Nanobody replacements against a Spirochaetota anti-sigma factor antagonist

The target is an anti-sigma factor antagonist from unclassified Spirochaetota, possibly a single domain of it.

Target sequence: MVMRMKVSSEKKEKYTLISVKGTLSIENISPFEALLNKTVEEKSHILIDLSELTFIDSSSLGIIVVYFTKSERNERNFALLNVNPDIMQMFRITGLDKRIKIFRDDREAEAALGLGS

Starting nanobody, numbered sequentially rather than by an antibody scheme: QVQLVESGGGLVQAGGSLRLSCAASGRTFSIDVLGWFRQAQGKEREFVATIRLSDGKIYYTNSVKGRFTISRDDATNTVYLQMNSLKPEDTAIYYCAAIRLRDDYLGRIYLIKFYWGQGTQVTVSS

Folding the sequences together gives this model.
Amino acid sequence: MVMRMKVSSEKKEKYTLISVKGTLSIENISPFEALLNKTVEEKSHILIDLSELTFIDSSSLGIIVVYFTKSERNERNFALLNVNPDIMQMFRITGLDKRIKIFRDDREAEAALGLGS
Amino acid sequence: QVQLVESGGGLVQAGGSLRLSCAASGRTFSIDVLGWFRQAQGKEREFVATIRLSDGKIYYTNSVKGRFTISRDDATNTVYLQMNSLKPEDTAIYYCAAIRLRDDYLGRIYLIKFYWGQGTQVTVSS
Repeated sequence: MVMRMKVSSEKKEKYTLISVKGTLSIENISPFEALLNKTVEEKSHILIDLSELTFIDSSSLGIIVVYFTKSERNERNFALLNVNPDIMQMFRITGLDKRIKIFRDDREAEAALGLGS
Repeated sequence: QVQLVESGGGLVQAGGSLRLSCAASGRTFSIDVLGWFRQAQGKEREFVATIRLSDGKIYYTNSVKGRFTISRDDATNTVYLQMNSLKPEDTAIYYCAAIRLRDDYLGRIYLIKFYWGQGTQVTVSS
């Protein structure tokens, strides 16, 4: 519990939901990256809930891009949910908001991406 | 390669003002975003203000809106941060940042490279 980050996943019928709490930085990203890698290798659609994310550094943004790119190669969805205004600004200044789909919640994403039951 | 040199930091009373400068040199034609980040003791480095060079779009973090103004001198590749109504919570090392955003021509890879200055200390006393 030295790191201020928690990550979990929930496998849904048509996608995997990954949830991140706390801060993402190069020093603590390994569990998140491992989960991303596992989910991409399973060729699952991925939704990432960022509602409890309070900080993200530039290296962590790069990691998100790597796995987004791999998901696109697998023809699988990769989208972000519940991005608060401060985190959204990081996506805007890097242009990732124009590359990666961002939704307000899981219902919106499921409707837009055809991932609902 | 890009070099960034900050100046203008210092000690100021709450309510005061400071103006930071950052001169960018080297291969600056490849830079897409210039701006400022800051790091308070014991905290992560955070976004403060940026200018996208292609269209002049400006972003501010919410805690500085209305108090800080970013501007740029295209002729000298210098970016400025005018900091007004300073508060003790603005105390931090302020870093100039340059960001290169790269797409491959197939649209499959999005590369983000950050360049950082050495930082300049801003201390706001109450």

All structures and binding effects here are computed and would need experimental confirmation.

1. Could you say whether Y110W is a favourable change for binding? Result: no, it is predicted to be unfavourable. In the parent, the best design so far, Tyr110 of CDR3 lies against the target's Leu96 and Arg99 and hydrogen-bonds to its Thr94 backbone. Tryptophan is bulkier and lacks the hydroxyl, which may explain why this mutant cannot be placed reliably.

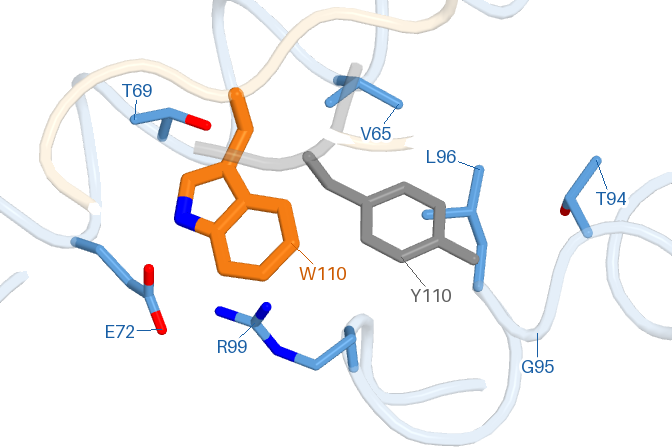
Y110W near target Thr94, Leu96 and Arg99, with the old side chain gray, the new one orange and target residues blue. Here and below, any dashes link polar atoms that lie close in one sampled model; the discussion ignores those that don't recur across predictions.

2. Does F114L make the nanobody a weaker binder? Result: yes, far weaker in the prediction. Phe114 in CDR3 rests against the target's Ser58. The mutant's position is uncertain, but smaller leucine may fail to cover the surface that the flat ring does.

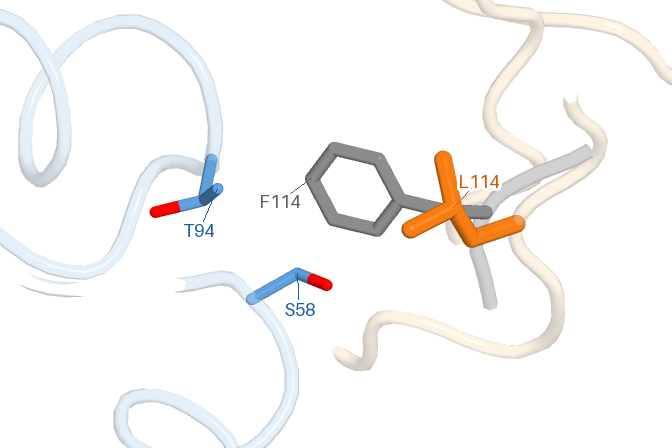
F114L overlaid on the parent's pose, beside target Ser58 and Thr94.

3. What does F114M do to the strength of the complex? Result: it is predicted to weaken it greatly. Methionine is long and flexible, yet it too gives no dependable binding arrangement. Together with leucine, this suggests that the spot by target Ser58 needs the ring's shape as well as hydrophobicity.

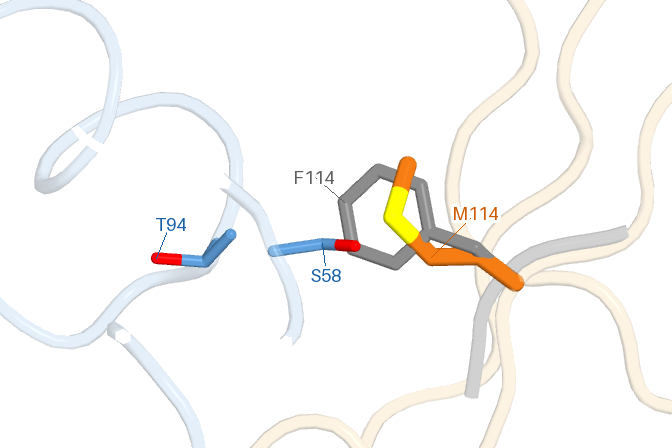
F114M overlaid on the parent's pose, beside target Ser58 and Thr94.

4. Is the I112T mutant better, worse or tied? Result: worse, as modelled. Ile112 in CDR3 meets the target's Val65, Thr94 and Leu96, a largely nonpolar patch. Shorter, polar threonine probably suits it poorly, though the model settles on no clear placement.

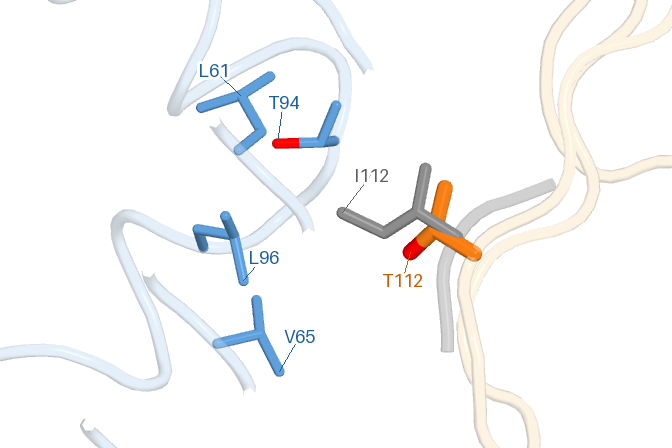
I112T overlaid on the parent's pose, among target Leu61, Val65, Thr94 and Leu96.

5. Briefly, how does R52H affect binding? Result: it improves predicted binding. Arg52 in CDR2 holds a positive charge near the target's positive Lys98. Mostly neutral histidine probably relieves that repulsion, and it also touches target Ile93 and hydrogen-bonds to its backbone. Elsewhere, the binder's Glu44 gains contact with target Met3. This mutant becomes the parent.

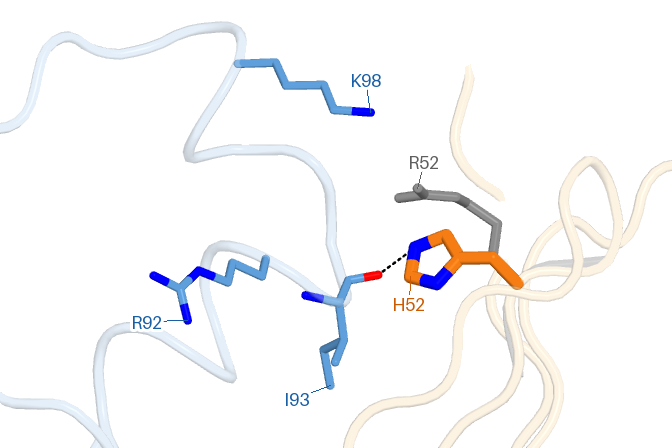
R52H beside target Arg92, Ile93 and Lys98.

6. How does T50H stack up against the parent? Result: far behind it in predicted binding. Thr50 in CDR2 sits against the target's Ile93. The mutant yields no trustworthy pose, perhaps because a histidine ring needs more room than this site offers.

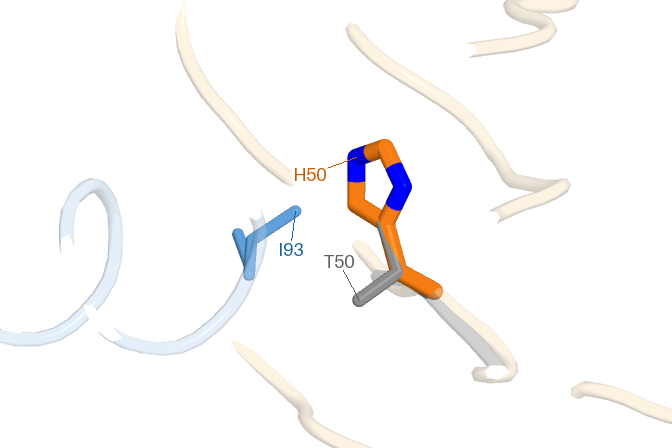
T50H beside target Ile93.

7. Is H52W a favourable change? Result: no, it is computed to be strongly unfavourable. His52 both touches target Ile93 and bonds to its backbone. Tryptophan can also donate a hydrogen bond, but its larger rings may not fit the same geometry, and how the mutant would bind is unclear.

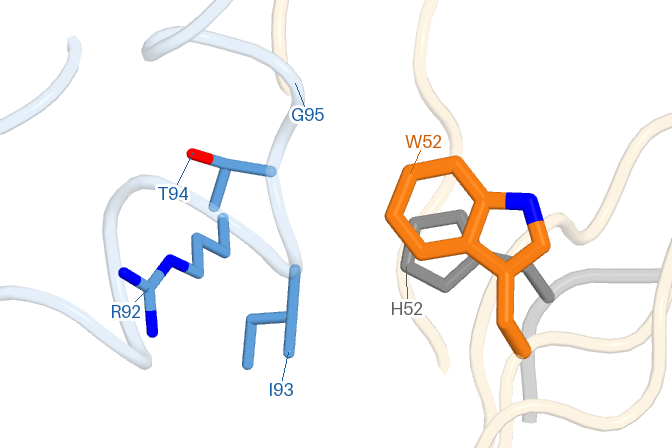
H52W near target Arg92, Ile93, Thr94 and Gly95.

8. Does I109R make the nanobody a weaker binder? Result: yes, it is predicted to be weaker. Ile109 in CDR3 only grazes the target's Thr69 and Arg73. Arginine would bring a like charge toward Arg73, a plausible penalty, although the modelled complex is too uncertain to show it.

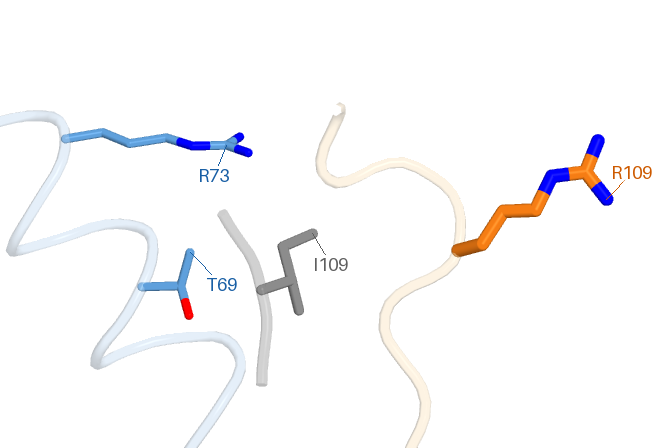
I109R overlaid on the parent's pose, near target Thr69 and Arg73.

9. What does D103E do to the strength of the complex? Result: it weakens the modelled complex sharply. Asp103 in CDR3 forms a salt bridge with the target's Arg99. Glutamate keeps the charge but is one carbon longer, and no reliable pose emerges. The pairing may depend on exact reach.

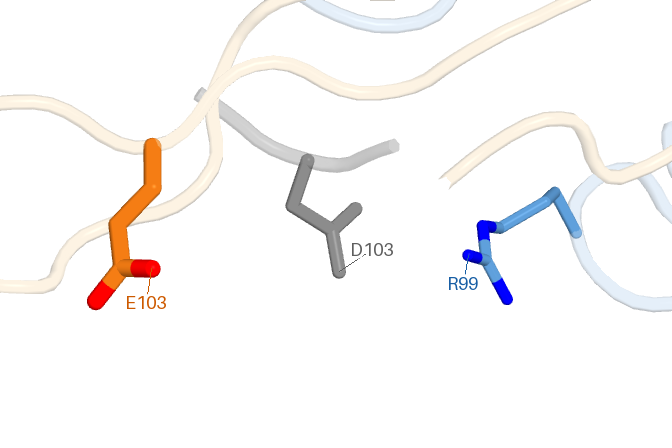
D103E overlaid on the parent's pose, beside target Arg99.

10. Is the Y59T mutant better, worse or tied? Result: worse, by prediction. Tyr59 in CDR2 lies across the target's Arg92 and Ile93. Threonine retains a hydroxyl but is probably too short to span them, and the mutant's placement is doubtful.

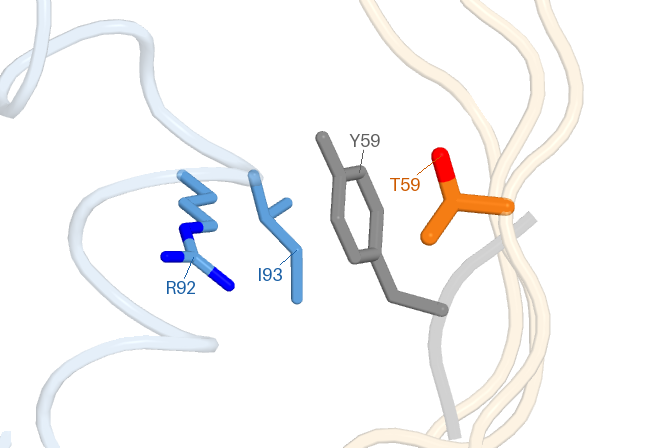
Y59T beside target Arg92 and Ile93.

11. Briefly, how does I112L affect binding? Result: it greatly improves predicted binding. In the current parent, Ile112 touches target Thr94 and Leu96. Leucine keeps Thr94 and trades Leu96 for the helical residues Leu61, Gly62 and Val65, so branching farther from the backbone seems to fit this patch better. The binder's Ile109 also gains target Val65 and Phe68, and His52 adds a hydrogen bond to the target's Arg92 backbone. Some side-chain contacts go: binder Glu44 with Met3, His52 with Ile93, and Leu101 with Thr94. This mutant becomes the parent.

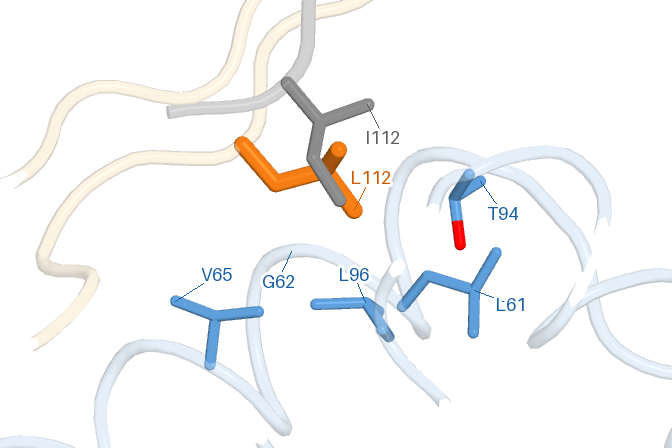
I112L among target Leu61, Gly62, Val65, Thr94 and Leu96.

12. How does Y59W stack up against the parent? Result: behind it in computed binding. Tryptophan meets target Arg92 and Ile93 just as tyrosine does, so the contacts do not explain the drop.

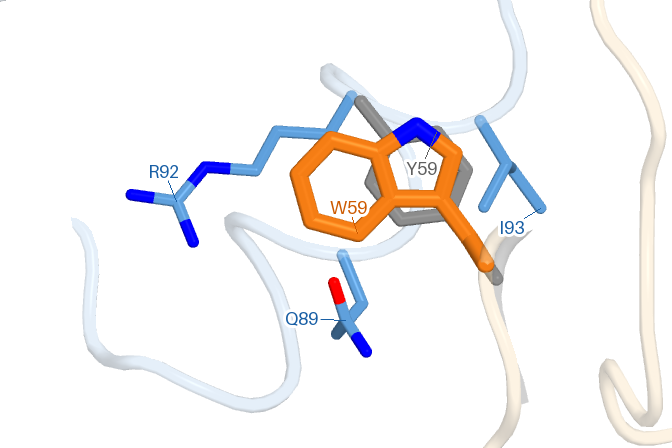
Y59W near target Gln89, Arg92 and Ile93.

13. Would you call H52I a favourable change? Result: no, it is predicted to be very unfavourable. His52 now hydrogen-bonds to the backbone of target Arg92 and Ile93. Isoleucine touches Ile93, but its side chain cannot make those bonds, and nonpolar contact appears a poor substitute.

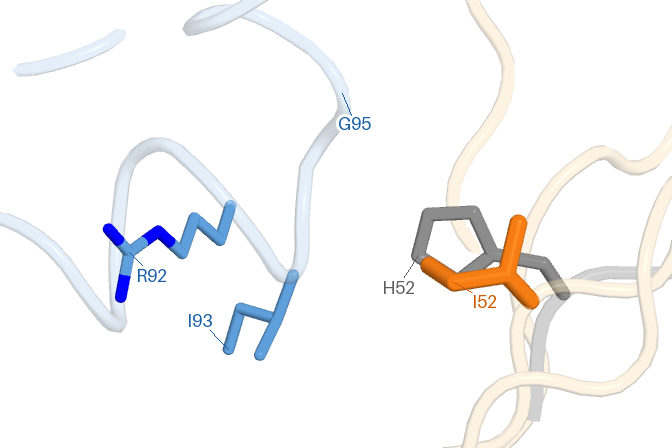
H52I near target Arg92, Ile93 and Gly95.

14. Does Y110L make the nanobody a weaker binder? Result: no, a stronger one in the prediction. In this parent, Tyr110 rests only on target Thr69. Leucine nestles against Val65, Phe68 and Arg99, and its backbone takes over a hydrogen bond to Thr69 from the binder's Ile109. Ile109 shifts from target Val65 and Phe68 onto Thr69, while binder Leu101 gains Gly95 and Leu96. Given the earlier tryptophan result, a compact nonpolar side chain seems to fit here better than a large ring. This mutant becomes the parent.

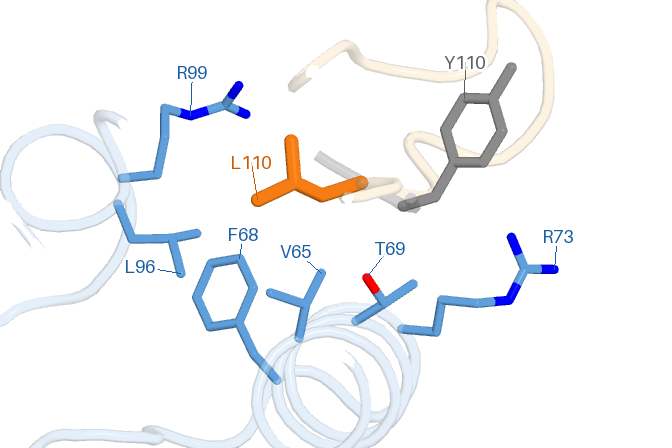
Y110L among target Val65, Phe68, Thr69 and Arg99.

15. What does L101Y do to the strength of the complex? Result: it is predicted to weaken it greatly. Leu101 in CDR3 lies on target Gly95 and Leu96. Tyrosine instead touches Thr94 and Arg99 and hydrogen-bonds to the backbone of Thr94 and Leu96, while binder Arg108 and Ile109 pick up target Arg73 and Val66, respectively. However, the binder's Asp103 loses its salt bridge to Arg99, Leu110 loses Phe68, and Leu112 loses Thr94. The ring probably disturbs more valuable interactions than it creates.

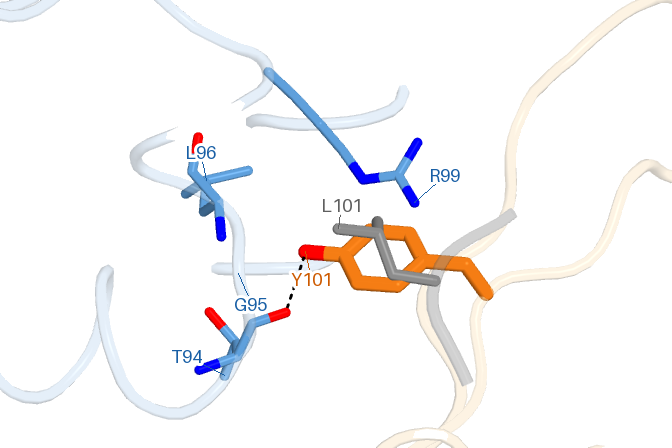
L101Y among target Thr94, Gly95, Leu96 and Arg99.

The best design overall carries R52H+I112L+Y110L. It has a confidently modelled interface and is predicted to bind far better than the starting nanobody.

Final sequence: QVQLVESGGGLVQAGGSLRLSCAASGRTFSIDVLGWFRQAQGKEREFVATIHLSDGKIYYTNSVKGRFTISRDDATNTVYLQMNSLKPEDTAIYYCAAIRLRDDYLGRILLLKFYWGQGTQVTVSS

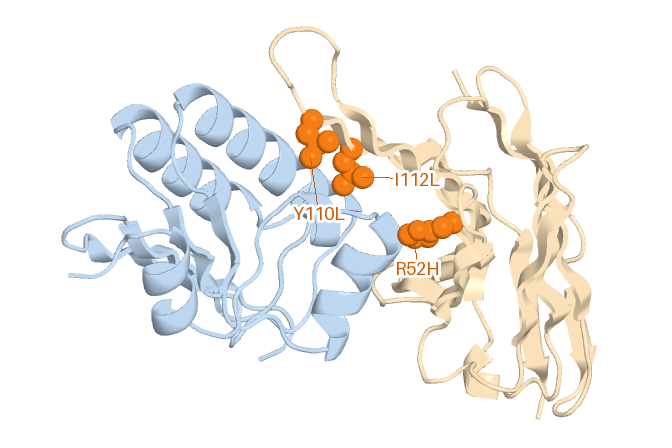
The final complex, with the target pale blue, the binder pale orange and the side chains that differ from the start as orange spheres.

Against this target, the predictions favour leucine at binder positions 110 and 112, covering the nonpolar surface around target Leu61, Val65, Phe68 and Thr94. They also favour keeping Leu101 on target Gly95 and Leu96, Phe114 against Ser58 and Thr94, and short, acidic Asp103 paired with Arg99.

Around target Ile93, they favour a small Thr50, an aromatic Tyr59 and a His52 that can hydrogen-bond to the backbone. The binder's framework residues Phe37 and Phe47 also touch Ile93, though neither is varied here.

The predictions argue against arginine at 52 or 109, near positive target residues, and against larger rings at 50, 52, 59, 101 or 110. They also disfavour threonine at 59 or 112, isoleucine at 52, leucine or methionine at 114, and even the conservative glutamate at 103.